# Fitting a nanobody to a DUF493 protein, swap by swap

The surface this nanobody covered was a patch of strands and loops with a helix at its edge. It offered exposed hydrophobic side chains, bordered by amides and acidic groups. It belongs to a DUF493 domain-containing protein from Bacteroidota.

Target sequence: MKQDFEGLRKKLYKISFPDLYLFKFIVKSDVKKIAQIEALFNSDNAQIRLTESSKGTFVSISVKEIMLSSDEIINIYIQSSKIEGVIAL

Starting nanobody: QVQLVESGGGLVQAGASLRLSCAASGSISFKNIIVMGWYRQAPGKQRELVAAIKVKRATTNYADSVKGRFTISRDRAKNMVYLQMNSLKPEDTAVYYCNFIYLEQGEYRNSWGQGTQVTVSS

Folding the sequences together gives this model.
């Protein structure tokens, strides 16, 4: 059963694909969780940047990748939602 | 610098099939090709995406109007992209352009072909 991403889907209708899309996630500073997020993307083609919070408790993960459709983007959010403690911005 | 050349267009009857091909002219010194795609433009209309494919994972996207009838594919070794067009309709009449999105010195670039005419008679 697909989670309800209708609000996001409406925003994505404005994009002419293919287009460069920016994903941003917040996770606890945990090597395993960071790796799980990175595995959602094609590392050869995706541009990934990590930024720690001032206290080092959390990591912001920014990923730029060319996306072909709104469904491809929504699938990334669906997959990330399965990772405990991940916040998609 | 990178030139793309389309082939396979022509005049056909409704219901027929055509296969379009597109290649980068001769260059080996290049570019991490990320996405290959086909666009089309009918007279008096804006150019629209027909199909796109990510080269590495083969993830695809199709315009709703061609889903189930058109198939995009690529040959990574030859840097070629194809469009198999089945069950053609008069509304598919357009100039078809191929497009590569590639990474050069950290920047995404586009290259376009000159276009090939597809005409579908009723």
């Amino acid at each position: 059963m697909k989670q309800d991403f209708e609000g996001l889907r409406k925003k994505l209708y404005k994009i002419s694909f293919p287009d460069l899309y920016l994903f941003k996630f917040i996770v606890k500073s945990d090597v395993k969780k960071i790796a799980q997020i990175e595995a959602l993307f094609n590392s050869d083609n995706a541009q990934i940047r990590l930024t720690e919070s001032s206290k080092g408790t959390f990591v912001s993960i920014s990923v730029k990748e060319i996306m072909l459709s709104s469904d491809e983007i929504i699938n990334i959010y669906i997959q990330s939602s399965k990772i405990e403690g991940v916040i998609a911005l | 610098q990178v030139q793309l050349v389309e082939s396979g267009g022509g005049l056909v009857q409704a219901g027929a099939s055509l296969r379009l091909s597109c290649a980068a002219s001769g260059s080996i010194s290049f570019k991490n090709i990320i996405v290959m795609g086909w666009y089309r433009q009918a007279p008096g209309k804006q150019r629209e995406l027909v199909a796109a494919i990510k080269v590495k994972r083969a993830t695809t996207n199709y315009a709703d109007s061609v889903k189930g009838r058109f198939t995009i594919s690529r040959d990574r070794a030859k840097n070629m992209v194809y469009l198999q067009m089945n069950s053609l309709k008069p509304e598919d009449t357009a100039v078809y352009y191929c497009n590569f999105i590639y990474l050069e010195q950290g920047e995404y670039r586009n290259s376009w072909g000159q276009g090939t005419q597809v005409t579908v008679s009723s």

All structures and outcomes here were predicted by a model, not measured in an experiment. Residues are numbered sequentially along each chain, without an antibody numbering scheme.

At the start, the binder's V35, A52 and I101 together covered target I66 and L68, while framework L49 rested on target P18. In CDR2, the second binding loop, K54 formed salt bridges with target E65 and E72, and K56 with target D44. Each mutant was built on the best design so far, called the baseline, and compared with it.

## 1. A52F and I53Y

For binding the target, A52F with I53Y was predicted to be severely detrimental. In CDR2, A52 had sat against target L68, which I53 only grazed. The mutant could not be placed on the target with confidence, so there were no new contacts to read. A ring may not fit where alanine's methyl group sat, but either swap could have been responsible.

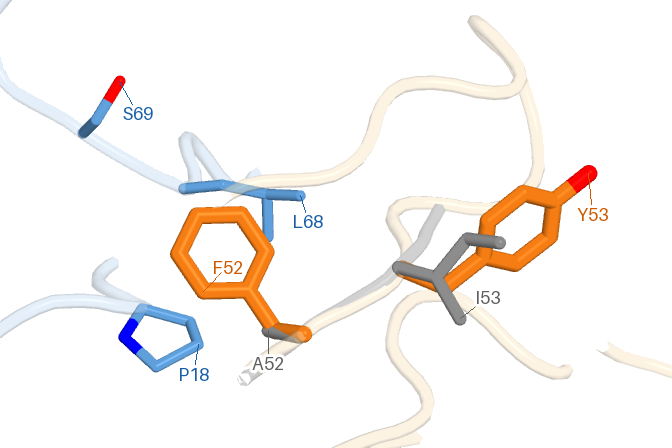
A52F and I53Y laid onto the earlier design's pose, with old side chains gray, new ones orange and target P18, L68 and S69 blue. The close-ups each come from a single predicted structure, whose polar contacts are dashed; the discussion ignores those that don't recur across predictions.

## 2. I34E and V35N

Carrying I34E and V35N in CDR1, the binder was expected to bind worse than the baseline. I34 had leaned on target N45, whereas glutamate only skimmed target N42 and S43. Asparagine at 35 kept valine's contact with target I66 but lost L68. An amide is probably a poor cover for that greasy pair, though the swaps were not separated.

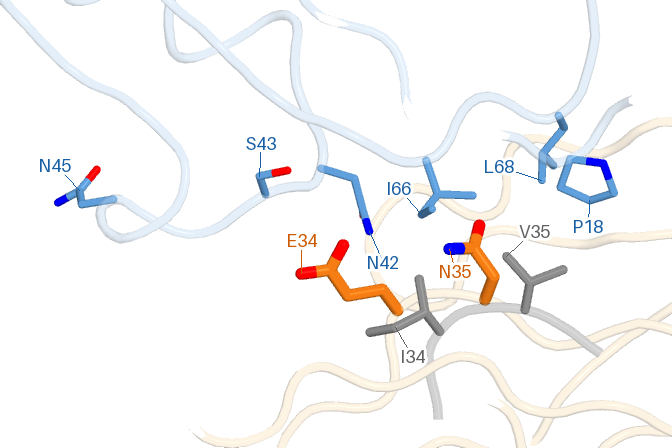
V35N and I34E with target N42, S43, N45, I66 and L68.

## 3. V35L, T60I and Y108F

Applied together, V35L, T60I and Y108F were predicted to weaken binding. Leucine at 35 traded target I66 for P18, and position 60 stayed marginal. In CDR3, Y108 had lain against target L20, Q47 and I66 and hydrogen-bonded to the N45 backbone. Phenylalanine, lacking the hydroxyl, kept L20 and I66 and reached target K64, but lost Q47 and the bond. Binder A52 and N61 also stopped packing against target L68.

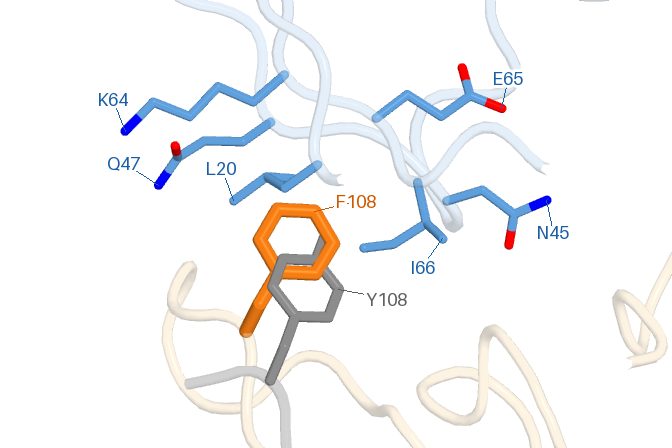
Y108F among target L20, N45, Q47, K64 and I66.

## 4. V35Y, K56R and N61E

The model suggested that V35Y, K56R and N61E left affinity lower than before. N61 had hydrogen-bonded to the backbone of target L68; glutamate instead sat near target E72, where like charges should repel. R56 touched target D44 without the salt bridge. Y35 gained a hydrogen bond to target E65, but the pose shifted and binder K54 lost its bridge to that residue.

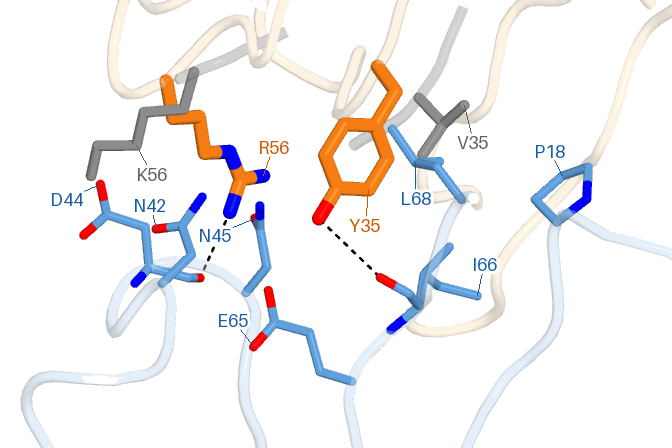
V35Y and K56R near target D44, E65, I66 and L68.

## 5. R57S and G106A

After R57S and G106A, the modelled interface was plausibly more stable, and this mutant became the baseline. G106 in CDR3 had only brushed target Q47, while alanine formed a hydrogen bond to it through its own backbone. Being less flexible than glycine, alanine may have steadied the loop. Position 57 stayed on the fringe near target N42, though shortening it may also have helped.

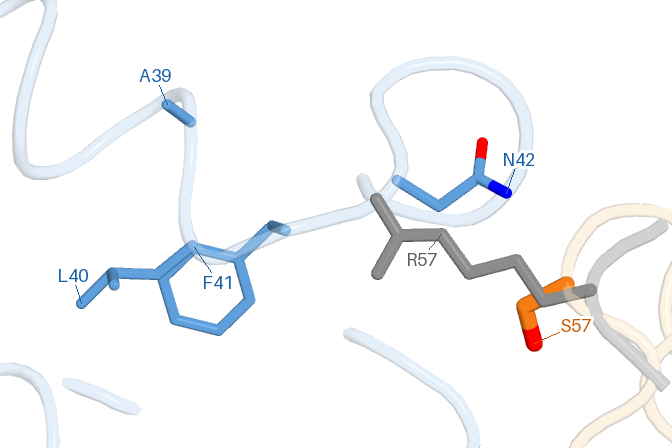
R57S beside target A39, L40, F41 and N42.

## 6. I34V and Y108D

As far as predicted binding went, I34V with Y108D was detrimental. Valine preserved isoleucine's contact with target N45, but aspartate held none of the tyrosine's partners. Binder V35 and I101 picked up target P18 without making up the difference. Losing the ring over target L20 and I66 was the likelier cause.

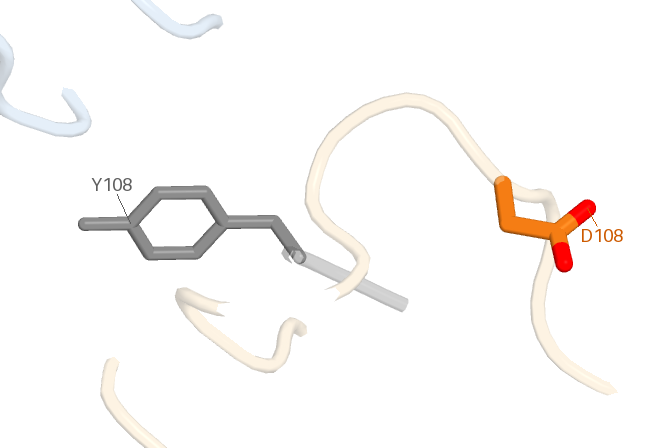
Y108D, with the old binder laid onto the new pose and no target residue close enough to draw.

## 7. T59I and Y108E

With T59I and Y108E, the binder was computed to bind less well than the baseline. Isoleucine settled against target E72, which threonine had hardly reached. Glutamate at 108, however, only grazed target L20 and I66, and binder V35 lost I66. A carboxylate, even on a longer side chain, seemed ill suited to this hydrophobic patch.

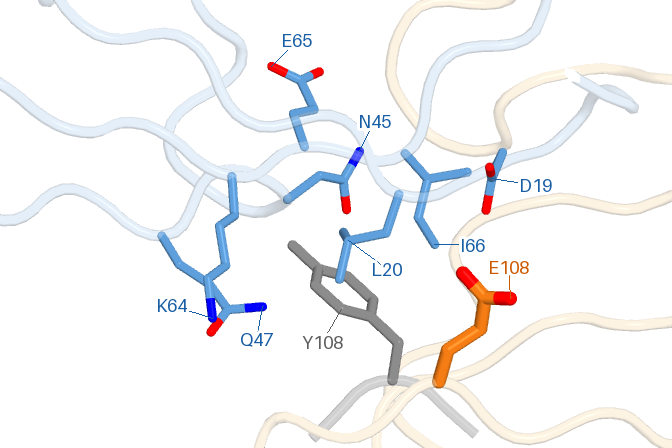
Y108E with target D19, L20, N45, Q47 and I66.

## 8. I34A and K56R

In this binder, I34A and K56R were predicted to be neutral for binding, and neither was kept. Alanine still reached target N45. Arginine retained lysine's salt bridge to target D44 and added a hydrogen bond to N42. The extra bond brought no net gain, and position 34 appeared to manage with little bulk.

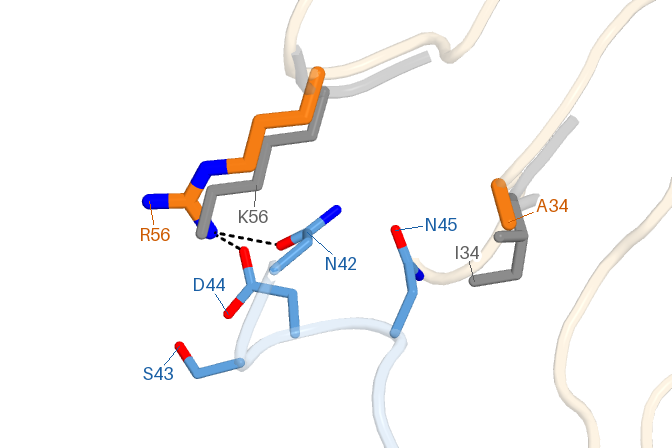
K56R and I34A along the target loop from N42 to N45.

## 9. I53M, K56R, L103F and Y108S

The model put affinity far lower after I53M, K56R, L103F and Y108S. M53 remained peripheral, and R56 kept the bridge to target D44. Phenylalanine at 103, where leucine had scarcely met the target, spread over target L20, Q47 and I66, while serine at 108 all but lost contact. A ring supplied from another position apparently could not stand in for the tyrosine.

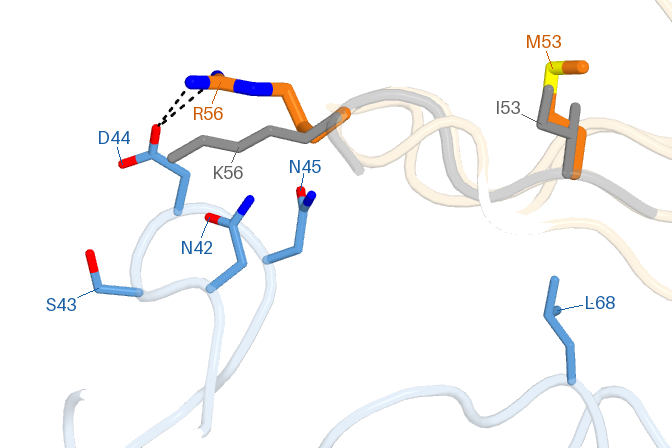
K56R and I53M with target N42, D44, N45 and L68.

## 10. N32D, I34L and Q105D

The predicted interface after N32D, I34L and Q105D was about as stable as before, so the baseline stood. Position 32 lost a faint contact with target D44, leucine at 34 sat more loosely on target N45, and position 105 stayed unengaged. Binder Y108 lost its hydrogen bond to the target N45 backbone, which hinted that this bond was dispensable.

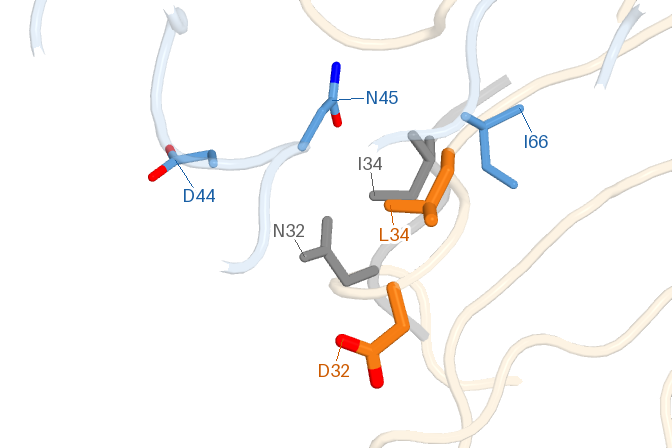
I34L and N32D near target D44, N45 and I66.

## 11. N32R, I34Y, N61R and Y108S

In terms of computed binding, N32R, I34Y, N61R and Y108S were detrimental. R32 found no steady partner, but Y34 added target I66, and R61 bonded to the backbone of target F17 as well as L68. Against that, S108 gave up the tyrosine's packing, binder A52 left target L68, and binder K54 lost its bond to the target I66 backbone. Those losses presumably outweighed the gains.

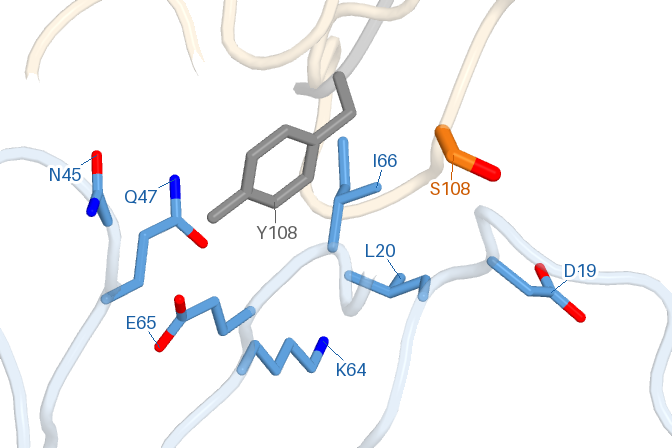
Y108S with target D19, L20, N45, Q47 and I66.

## 12. N61R, L103V and Y108D

Carrying N61R, L103V and Y108D, the binder was predicted to bind far worse than the baseline. Arginine preserved asparagine's contacts with target L68, and position 103 remained marginal. The clearest change was at 108, where aspartate merely skimmed target L20 and I66. The contacts did not explain why the drop exceeded that of mutant 6.

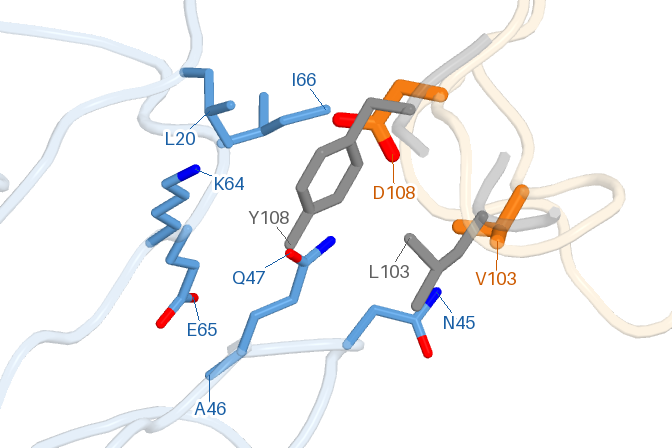
Y108D and L103V beside target L20, N45, Q47 and I66.

## 13. S57L, T59S, I101Y and Y108W

Applied to the baseline, S57L, T59S, I101Y and Y108W were predicted to be highly detrimental to binding. Locally, each looked reasonable: L57 rested on target N42, S59 changed little, Y101 added a hydrogen bond to the target P18 backbone, and W108 still covered target L20 and I66. Yet binder A52 lost target L68, and binder K54 its backbone bond to target I66. The added bulk may have unseated CDR2.

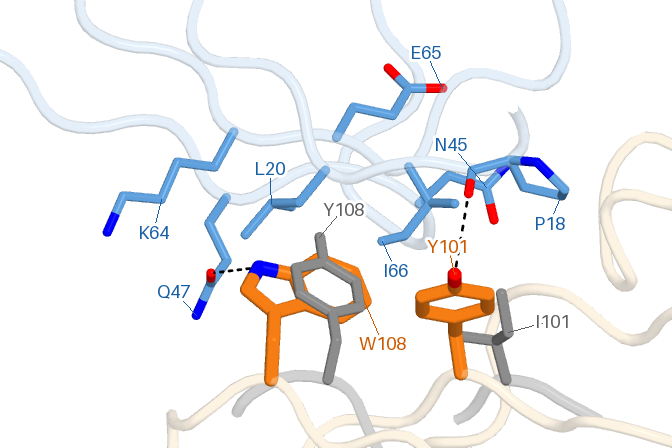
Y108W and I101Y with target P18, L20, Q47 and I66.

## 14. F30Y, I34L, K56H and Q105D

The model suggested that F30Y, I34L, K56H and Q105D raised affinity, and all were carried forward. Histidine lay against target D44 without lysine's salt bridge. Target N45 lost its contacts with binder positions 34 and 108 but gained a hydrogen bond from S57. Positions 30 and 105 made no steady contact. Mutant 10 shared I34L and Q105D, which pointed to K56H, F30Y or the absence of N32D, though the contacts offered no clear reason.

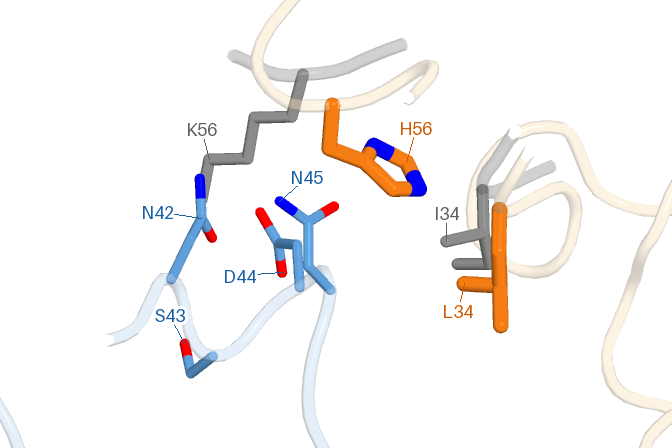
K56H and I34L next to target N42, S43, D44 and N45.

## 15. L34Q, N61Q and L103H

After L34Q, N61Q and L103H, the computed interface was plausibly less stable. Glutamine at 61 still touched target L68 but lost the backbone hydrogen bond, perhaps because its extra carbon misplaced the amide. L103, which in this baseline packed against target Q47, became a histidine that hardly reached it. Position 34 stayed loosely engaged.

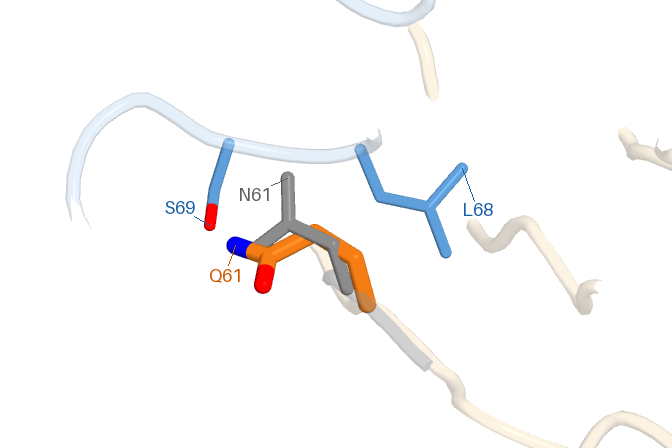
N61Q beside target L68 and S69.

## 16. L103Y and E107K

For predicted binding, L103Y with E107K was neutral, and the baseline was unchanged. Tyrosine took over leucine's packing against target Q47, while binder Y108 lost a hydrogen bond it had been making to that residue. Position 107 had no steady contact before or after, which may be why reversing its charge showed little effect.

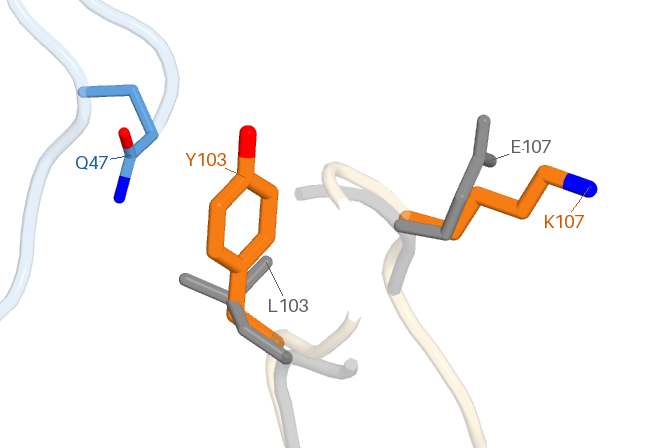
L103Y and E107K with target Q47.

## 17. K31S and L103Y

With K31S and L103Y, the binder was expected to bind like the baseline, and neither swap was kept. Position 31 stayed off the interface. Again Y103 lay against target Q47 and binder Y108 lost its bond there, suggesting that L103Y was a roughly even trade.

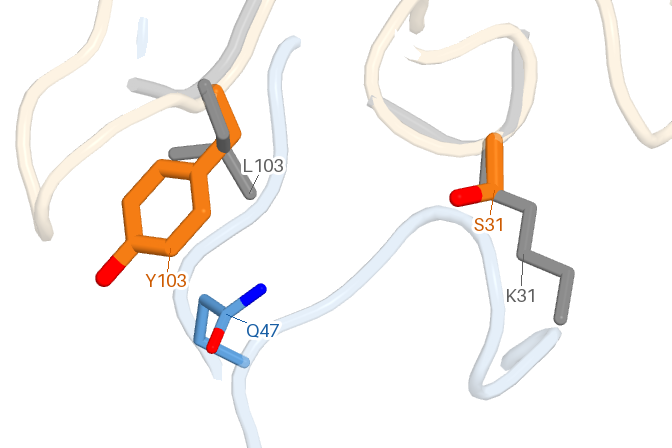
L103Y and K31S with target Q47.

## 18. V55A, L103Y and E104L

Together, V55A, L103Y and E104L were predicted to benefit binding, giving a new baseline. Y103 behaved as before, and positions 55 and 104 had no steady contact with either old or new residues. Nearby, binder L34 and H56 closed onto target N45 as S57 lost its bond there, and the H56 backbone hydrogen-bonded to target N42. Since L103Y had appeared in neutral mutants, V55A or E104L probably helped indirectly, perhaps by reshaping a loop.

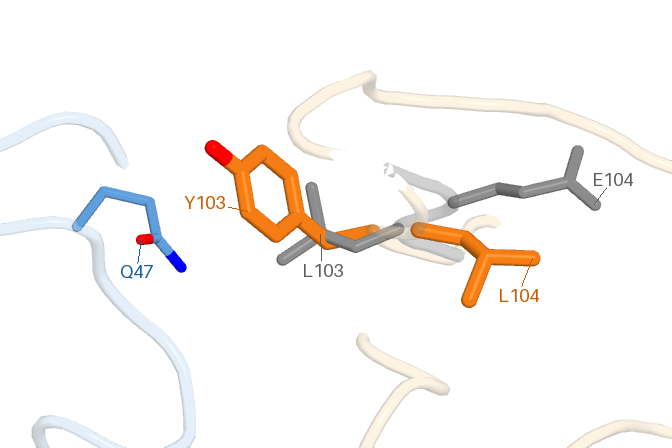
L103Y and E104L with target Q47.

## What this target wants from a binder

Mutant 18 was the best design overall, with a confidently modelled interface and far better predicted binding than the start. It carried F30Y, I34L, V55A, K56H, R57S, L103Y, E104L, Q105D and G106A.

Final sequence: QVQLVESGGGLVQAGASLRLSCAASGSISYKNILVMGWYRQAPGKQRELVAAIKAHSATTNYADSVKGRFTISRDRAKNMVYLQMNSLKPEDTAVYYCNFIYYLDAEYRNSWGQGTQVTVSS

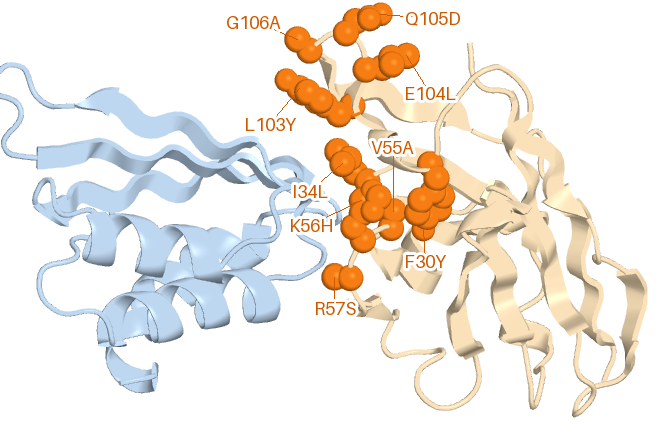
The whole final complex, with the target pale blue, the binder pale orange and side chains that differ from the start as orange spheres.

The predictions favored compact hydrophobic cover for target P18, I66 and L68, supplied by binder V35, L49, A52 and I101, and a tyrosine at 108 over target L20 and I66. Binder N61 bonded to the target L68 backbone, and K54, never swapped, paired its positive charge with target E65 and E72. Every mutant that altered 35, 61 or 108 fared worse, although none changed one of them alone.

The gains came around that core, in combinations that included small residues at 55, 57 and 106, histidine at 56 beside the target's N42 to N45 loop, and leucine at 104. Either leucine or tyrosine at 103 suited target Q47.

The predictions argued against acidic or small polar residues at 108, a negative charge near target E72, and extra bulk in the core. Added contacts were a poor guide on their own: the favored designs kept the core side chains and adjusted the loops around them.